The target is nicotinic acid mononucleotide adenyltransferase from Flavobacteriaceae, possibly just one domain of it.

Target sequence: MKNLILIFAMLFTATLMAQNDKPLLEKEGDMVKATYYHDNGEIAQIGFYKDGKVHGKWKAYNLSGKKIAMGQYENGKKIGKWFFWTEDGTLNEVDYNDSRIVNVTKWKNSNPVVINK

Starting antibody Fv, numbered sequentially along each chain: VH: EVQLQESGPSLVKPSQTLSLTCSVTGDSIISNGWSWIRKFPGNKLEYMGYIFIFGRIYYHPSLKSRISITRDTSKNQYYLQLNSVTTEDTATYYCARIRLDYWGQGTSVTVSS VL: DIVLTQSPATLSVTPGDSVSLSCRASQSISNILHWYQQKSHESPRLLIKYATQSLSGIPSRFSGSGSGTDFTLSINSVETEDFGMYFCQQVYSKPFTFGGGTKLEIK

This is the structural model for those sequences.
């Protein structure tokens, strides 16, 4: 059972979804760029919508403006490589297909620690 | 360079409304967040509230019934109104950008009969 | 509300001394704490943001450390222009609050 990967994915997903403040919306071609803000004025999330669904590149930042997640959506679903930074400096590189985890690589000080298929 | 300047009365009578103006240069008032902070006698600082992009408002809970922060984008100014003042509202009032990286000079306001 | 307790209230030193100012939070605020200097008849000036990050133009003798509940502002070799008030501030959660301040004065 991939309980660690499931718990990890749920925690990061829930954290990103907790950013419910009204965003700044700007048209960019056939997409809408969205910027969400923390209560202290720092950027919380930046990304795109297409046809009302998350699409394209998305980034998330903590309260101090440090990047904590980035990746890409297609039609509302996570695709390709996603990167999640924890406070201890661990980088989790997660490969997605249609929002399902395909692979996980953990990096601590630029070296992989755990790979989960 | 971002600059902020407070203006308004230095003396206000109890029960009246304190009204202050902050004039901003070097930045657009609509593209950022703007705060009011006050310093009481005895060096106690209080974060009073802010107005953010899209006119989103935050007020300190202890002031919520008496405070109003508004803006005028055509003048690149934002405002503080504090209703029903008492002598305990005597303070130096500062305007500042929301991250508090730029502050006005401060304006001393005394509430006295 | 998150209470920030600064100690000592007053710190009397001779120029050239190295000092540490304390700020303690009533609950964890991660690293979401700022330090300000206010000299007589001046506005506050942001020195350190997010516990450790110096702003451009701040003398290197100022440094910040700590996370969670315990934070320190260090001044290595105090200069005469450093005397004044020092405040910490949290922007971790509303309402945003300041500490009561530490007065740095000449001995």
């Amino acid at each position: 059972m991939k309980n660690l990967i499931l718990i990890f994915a749920m925690l990061f997903t829930a954290t990103l979804m907790a950013q419910n403040d009204k965003p700044l919306l700007e048209k960019e071609g056939d997409m809408v760029k969205a910027t969400y803000y923390h209560d202290n004025g720092e950027i919380a999330q930046i990304g795109f919508y297409k046809d009302g669904k998350v699409h394209g590149k998305w980034k998330a930042y903590n309260l101090s403006g440090k990047k904590i997640a980035m990746g890409q959506y297609e039609n509302g679903k996570k695709i390709g490589k996603w990167f999640f930074w924890t406070e201890d400096g661990t980088l989790n590189e997660v490969d997605y297909n249609d929002s399902r985890i395909v692979n996980v690589t953990k990096w601590k000080n630029s070296n992989p620690v755990v790979i989960n298929k | 360079e971002v600059q902020l300047q407070e203006s308004g009365p230095s003396l206000v009578k109890p029960s009246q409304t304190l009204s202050l103006t902050c004039s901003v240069t070097g930045d657009s008032i609509i593209s950022n967040g703007w705060s009011w902070i006050r310093k009481f006698p005895g060096n106690k600082l209080e974060y009073m509230g802010y107005i953010f992009i899209f006119g989103r408002i935050y007020y300190h809970p202890s002031l919520k019934s008496r405070i109003s922060i508004t803006r005028d984008t055509s003048k690149n100014q934002y405002y503080l109104q504090l209703n029903s003042v008492t002598t305990e509202d005597t303070a130096t009032y500062y305007c500042a950008r929301i991250r508090l990286d730029y502050w006005g000079q401060g304006t001393s306001v005394t509430v006295s009969s | 509300d998150i209470v920030l307790t600064q100690s000592p209230a007053t710190l009397s030193v001779t120029p050239g001394d190295s000092v540490s100012l304390s700020c303690r939070a009533s609950q964890s605020i991660s690293n979401i704490l700022h330090w300000y200097q206010q000299k007589s008849h001046e506005s506050p000036r942001l020195l350190i943001k997010y516990a450790t990050q110096s702003l451009s133009g701040i003398p290197s003798r100022f440094s910040g450390s700590g996370s969670g509940t315990d934070f320190t502002l260090s001044i290595n070799s105090v200069e005469t222009e450093d005397f004044g008030m020092y405040f910490c501030q949290q922007v971790y959660s509303k309402p945003f609050t300041f500490g009561g301040g530490t007065k740095l004065e000449i001995k």

All structures and binding outcomes here are computed predictions, and none has been measured.

## Variant 1: VH R99Y

Q: What happens when tyrosine replaces arginine in CDR-H3?

A: VH R99Y is predicted to be harmful. Neither this variant nor the starting design settles into a reliable pose, so contacts cannot explain the difference. The starting design remains the reference, the best design so far.

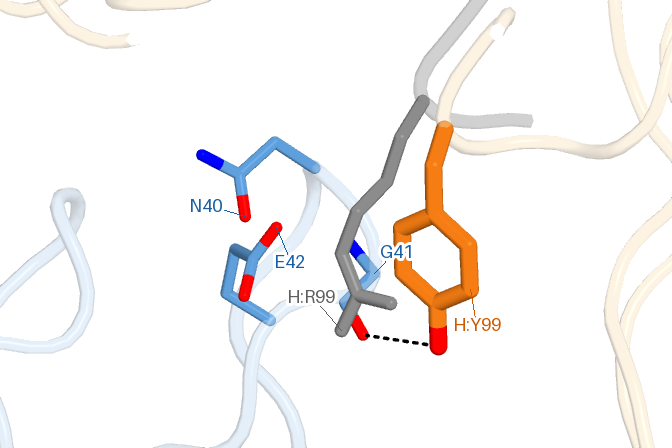
VH R99Y near target N40, G41 and E42, with the old side chain gray, the new one orange and target residues blue. Only one of the repeated predictions is pictured each time, with dashes for its possible hydrogen bonds; only those that persist from model to model count as bonds in the text.

## Variant 2: VH I53N

Q: How does a polar side chain fare in place of this CDR-H2 isoleucine?

A: VH I53N is predicted to strengthen binding and becomes the reference. A credible pose now emerges, with VH N53 just grazing target L24. So light a touch hardly explains the gain; asparagine may instead suit the loop's shape or its exposure to water.

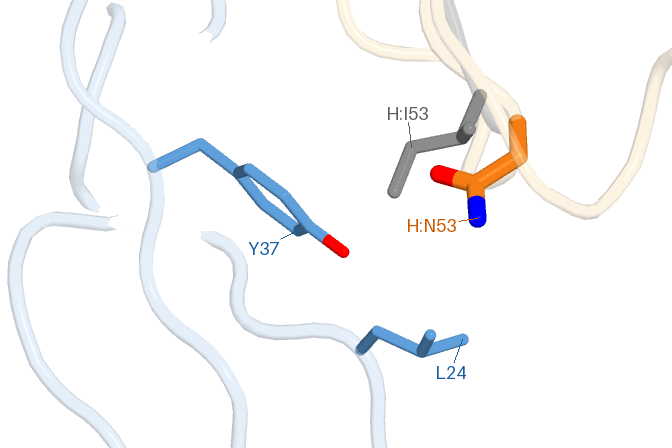
VH I53N with target L24 and Y37.

## Variant 3: VH I98T

Q: What follows when a CDR-H3 isoleucine becomes the smaller threonine?

A: VH I98T is predicted to destabilize the complex and is dropped. Isoleucine rests against target G41, whereas with threonine the pose becomes uncertain. At this stage, the interface may depend on that nonpolar packing.

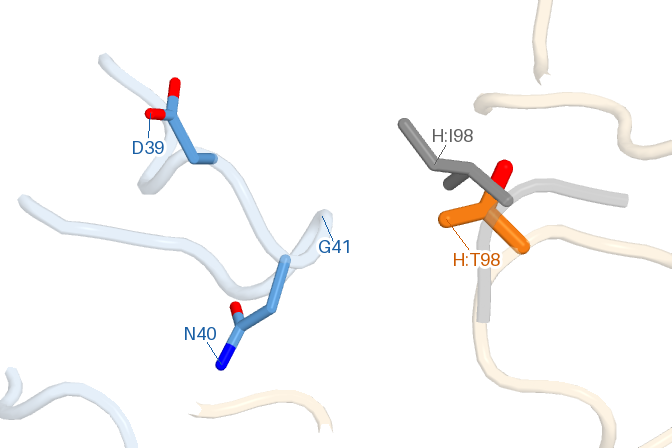
VH I98T with target D39, N40 and G41.

## Variant 4: VH Y58F

Q: Does removing a hydroxyl in CDR-H2 matter?

A: VH Y58F is predicted to be helpful and joins the reference. Neither ring makes lasting contact with the target, leaving the gain unexplained.

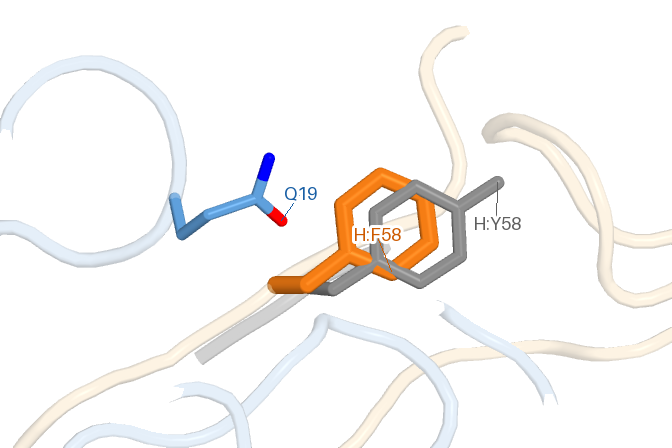
VH Y58F with target Q19.

## Variant 5: VL K94R

Q: What does exchanging one positive residue for another do in CDR-L3?

A: VL K94R is predicted to be harmless but no improvement, so the reference stands. Both side chains lie against target D39 and form a salt bridge with it, suggesting that the shared charge is what counts. Elsewhere, VH Y50 shifts its hydrogen bond to the backbone of target D39, and VH R56 pairs with target D21.

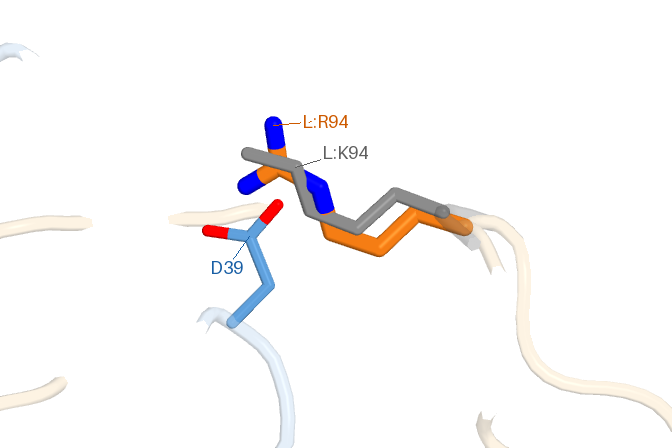
VL K94R with target D39.

## Variant 6: VL Y50H

Q: How does histidine compare with tyrosine in CDR-L2?

A: VL Y50H is predicted to weaken binding and is set aside. Tyrosine hydrogen-bonds to target E42 and the backbone of target L63. Histidine still packs against target E42 and S64, but trades those bonds for one to the S64 backbone, probably because it lacks tyrosine's reach. VL Y92 also loses its contact with target L63, and VH F54 with target L24.

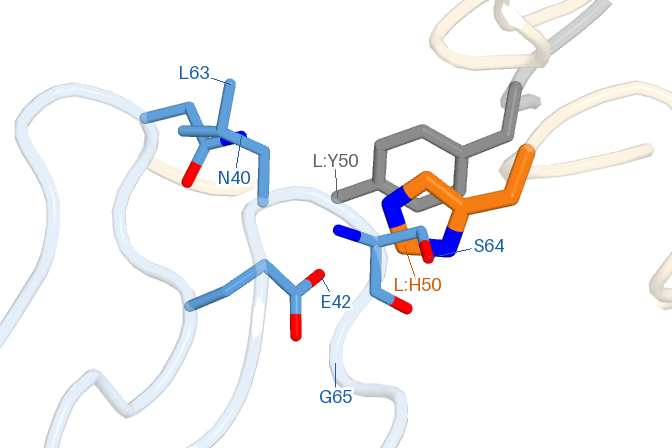
VL Y50H with target N40, E42, L63, S64 and G65.

## Variant 7: VL Q53T

Q: What comes of shortening a polar residue in CDR-L2?

A: VL Q53T is predicted to leave binding about the same and is not adopted here. Neither residue engages the target consistently, which fits the lack of effect.

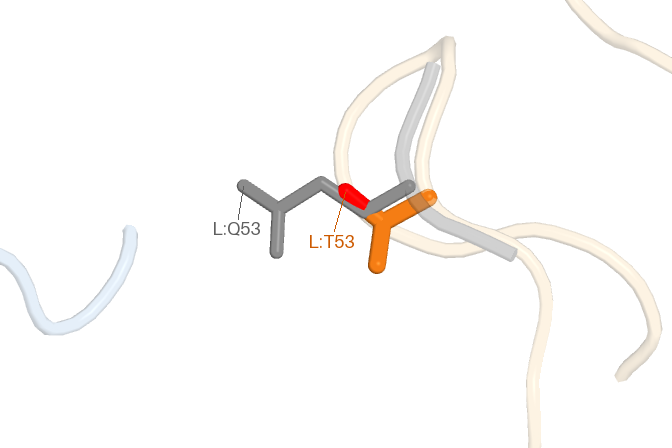
VL Q53T, with no target residue near enough to draw.

## Variant 8: VL Y92K

Q: What if lysine replaces an aromatic ring in CDR-L3?

A: The predicted effect of VL Y92K is neutral, and tyrosine stays. The ring leans on target L63, while lysine only brushes it. That packing apparently contributes little.

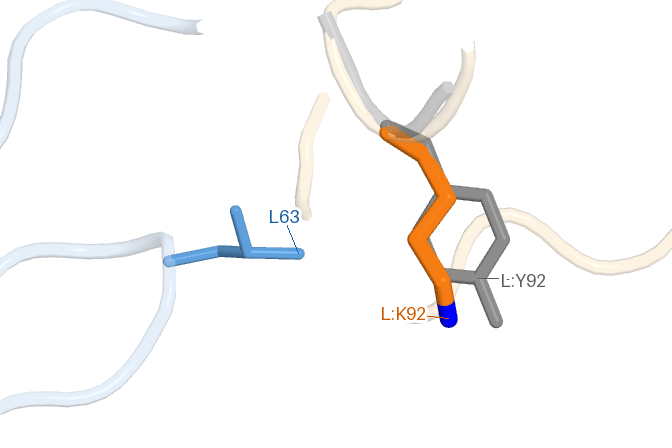
VL Y92K with target L63.

## Variant 9: VH I98Y

Q: How does a larger residue fare at this CDR-H3 position?

A: VH I98Y is predicted to destabilize the complex severely and is discarded. Isoleucine's fit against target G41 gives way to an unreliable pose. Glycine lets a partner approach the backbone closely, and a tyrosine ring may be too bulky for that space.

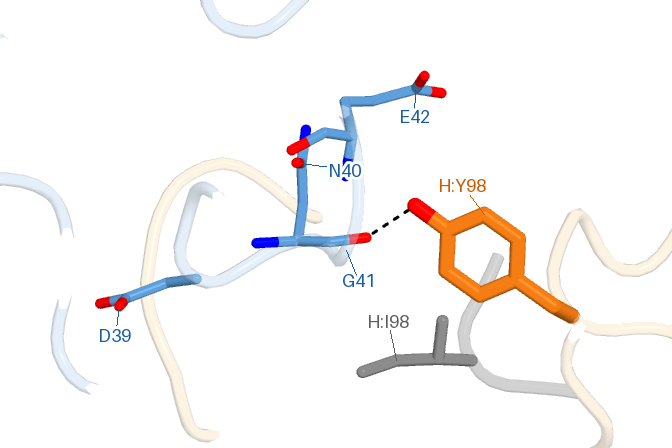
VH I98Y with target D39, N40, G41 and E42.

## Variant 10: VH S31R + VH F54Q + VL K94R

Q: What do swaps in CDR-H1, CDR-H2 and CDR-L3 do together?

A: The combination is predicted to strengthen binding and becomes the reference. VH S31 only skims target Y37, but arginine extends along target L24 and forms a salt bridge with target E26. VH Q54 keeps phenylalanine's contacts with target K22, P23 and L24 while giving up Y37. VL R94 preserves the bridge to target D39.

Elsewhere, the VH N32 backbone gains a hydrogen bond to target Y37, and VH R56 bridges to target D21. The added charge pairs plausibly help, but no single swap can take the credit.

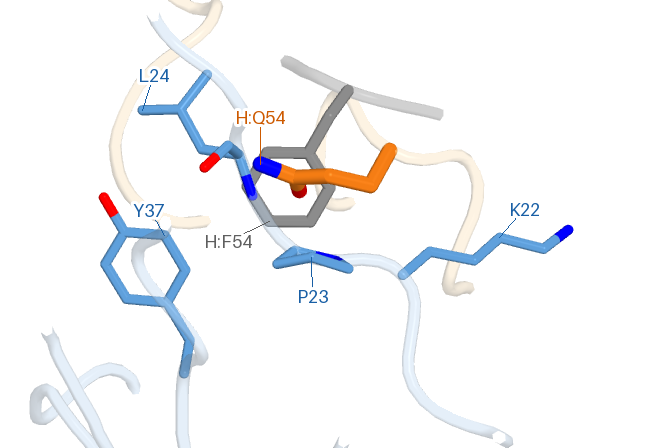
VH F54Q with target K22, P23, L24 and Y37.

## Variant 11: VH Y50R

Q: What happens when this CDR-H2 tyrosine becomes a positively charged arginine?

A: VH Y50R is predicted to be very harmful, so tyrosine is retained. The tyrosine packs against target D39 and hydrogen-bonds to it. Arginine forms salt bridges with target D21 and D39, but the VH N32 bond to target Y37 disappears, as do the VH R56 bonds to the backbone of target Y37 and H38. With VH R56 and VL R94 already serving these aspartates, another positive charge may crowd the site.

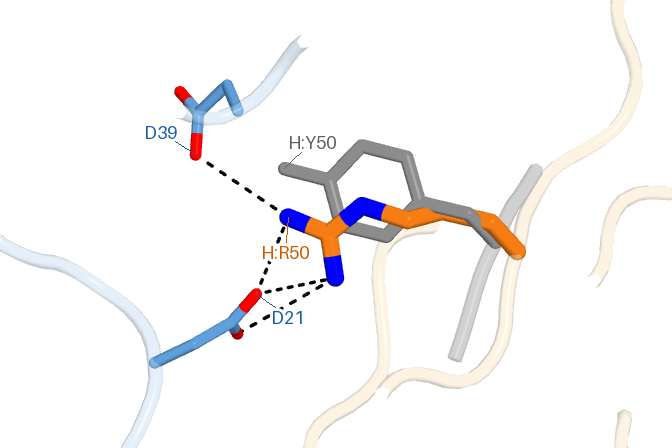
VH Y50R with target D21 and D39.

## Variant 12: VH I98T

Q: How does this CDR-H3 swap fare on the current reference?

A: This time VH I98T is predicted to stabilize the complex, and it is carried forward. Threonine touches target N40 and G41 just as isoleucine does, while VH F52 gains packing against target G41 and VH R99 against target E42. With the surrounding interface changed since variant 3, a smaller residue may now let its neighbors settle closer.

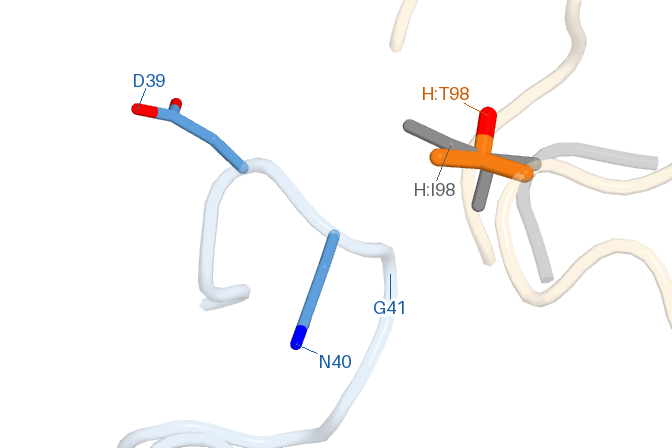
VH I98T with target D39, N40 and G41.

## Variant 13: VH I30T

Q: What does threonine do in place of isoleucine in CDR-H1?

A: VH I30T is predicted to weaken binding and is left out. Isoleucine lightly touches target L24 and E26, and threonine only L24. VH N53 gains hydrogen bonds to the backbone of target K22 and P23, while VH R56 loses its bond to the backbone of target H38. These mixed changes offer no clear cause.

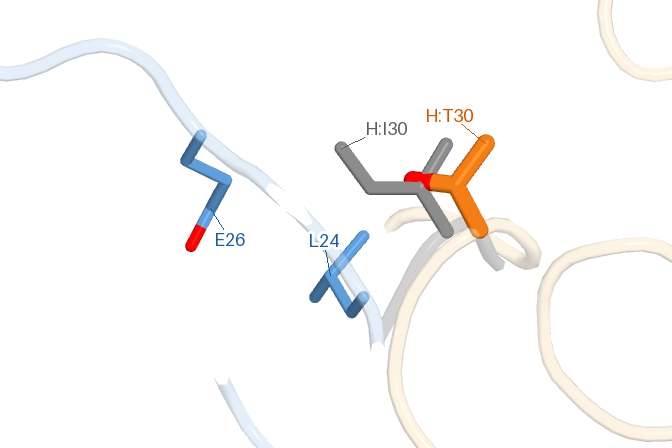
VH I30T with target L24 and E26.

## Variant 14: VH G55E + VH L100M + VL Q53T

Q: How does the design respond to joint swaps in CDR-H2, CDR-H3 and CDR-L2?

A: Together they are predicted to be helpful, and all enter the reference. VH G55 has no stable contact, whereas glutamate lies against target K22 and forms a salt bridge, as VH Q54 lets go of that lysine. Neither leucine nor methionine at VH 100 holds the target, and the VL swap removes a faint touch on target K66. The complementary charge is a likely contributor, though it is never tested alone.

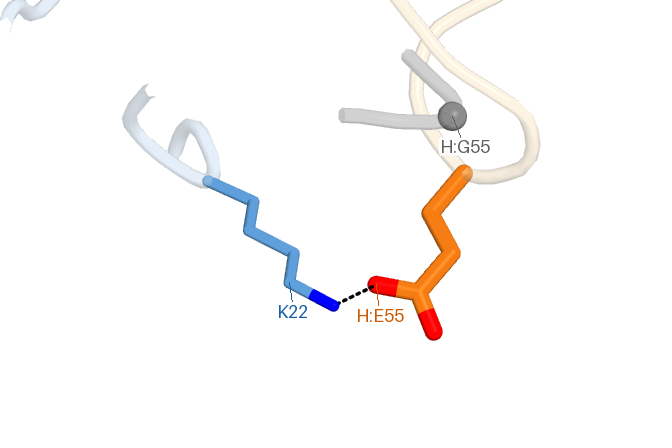
VH G55E with target K22.

## Variant 15: VH I30T

Q: What does this CDR-H1 swap do in its new surroundings?

A: VH I30T is now predicted to make little difference, and the reference is unchanged. Isoleucine packs against target L24, which threonine merely grazes. Alongside variant 13, this suggests that isoleucine's value here depends on the rest of the interface.

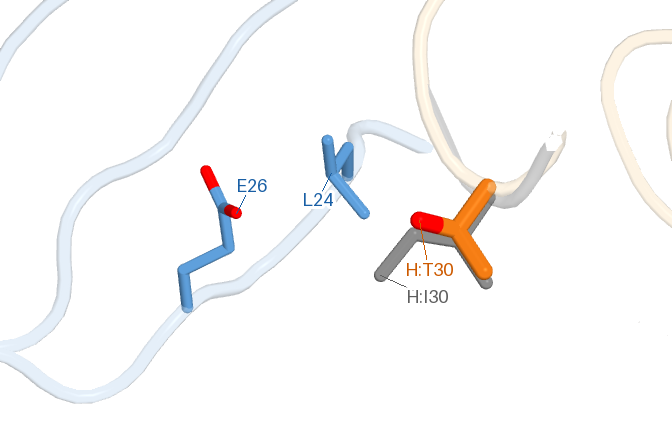
VH I30T with target L24 and E26.

## Variant 16: VL Y92W

Q: Does a larger ring in CDR-L3 change anything?

A: VL Y92W is predicted to be harmless, with no gain, and is not kept. Tryptophan rests on target L63 as tyrosine does. Since lysine is also tolerated, this position seems undemanding.

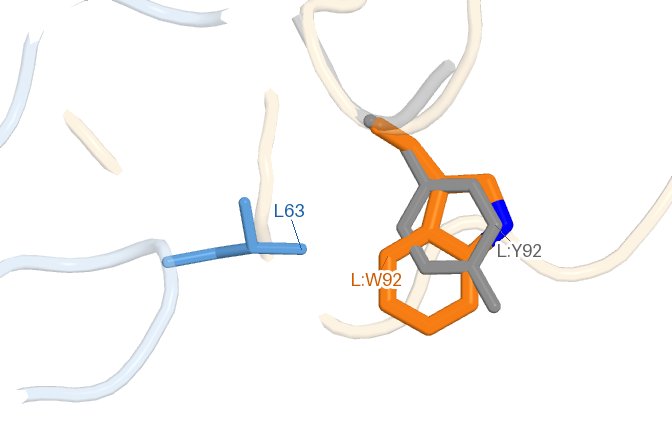
VL Y92W with target L63.

## The resulting design

Variant 14 is the best overall, with a confidently modelled interface and far better predicted binding than the start. It carries VH S31R + I53N + F54Q + G55E + Y58F + I98T + L100M and VL Q53T + K94R.

Its sequences: VH: EVQLQESGPSLVKPSQTLSLTCSVTGDSIIRNGWSWIRKFPGNKLEYMGYIFNQERIFYHPSLKSRISITRDTSKNQYYLQLNSVTTEDTATYYCARTRMDYWGQGTSVTVSS VL: DIVLTQSPATLSVTPGDSVSLSCRASQSISNILHWYQQKSHESPRLLIKYATTSLSGIPSRFSGSGSGTDFTLSINSVETEDFGMYFCQQVYSRPFTFGGGTKLEIK

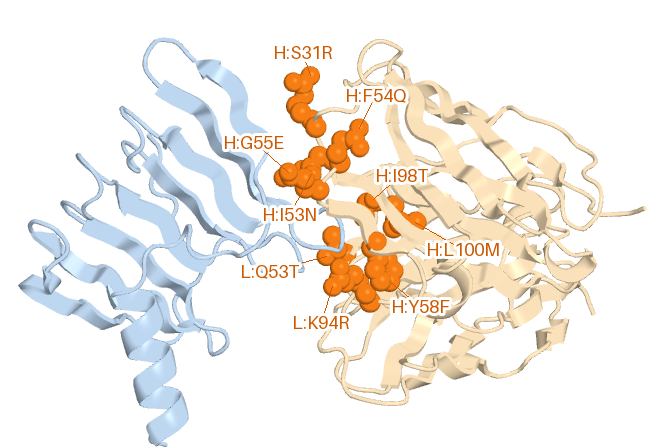
The whole final complex, with the target pale blue, the binder pale orange and side chains that differ from the start as orange spheres.

## What this target wants

The predictions favor a close fit around the target's acidic D39–E42 loop. Target D39 takes a hydrogen bond from VH Y50 and a positive partner at VL 94, either lysine or arginine. Target N40 and G41 suit a compact residue at VH 98, with threonine preferred only in the more developed interface, and further packing comes from VH F52, VL V91 and VL F96. Target E42 pairs with VH R99 and with VL Y50, which also reaches target L63 and S64.

Around this core, the favored design matches charges: VH R31 with target E26, VH E55 with target K22, and VH R56 with target D21 and D39. VH I30 and R31 cover target L24. Asparagine at VH 53 and phenylalanine at VH 58 are also favored, for reasons the contacts leave open.

The predictions argue against tyrosine at VH 98, histidine at VL 50 and arginine at VH 50, where new salt bridges come with the loss of neighboring hydrogen bonds. Tyrosine at VH 99 is also disfavored, though that evidence comes from uncertain poses.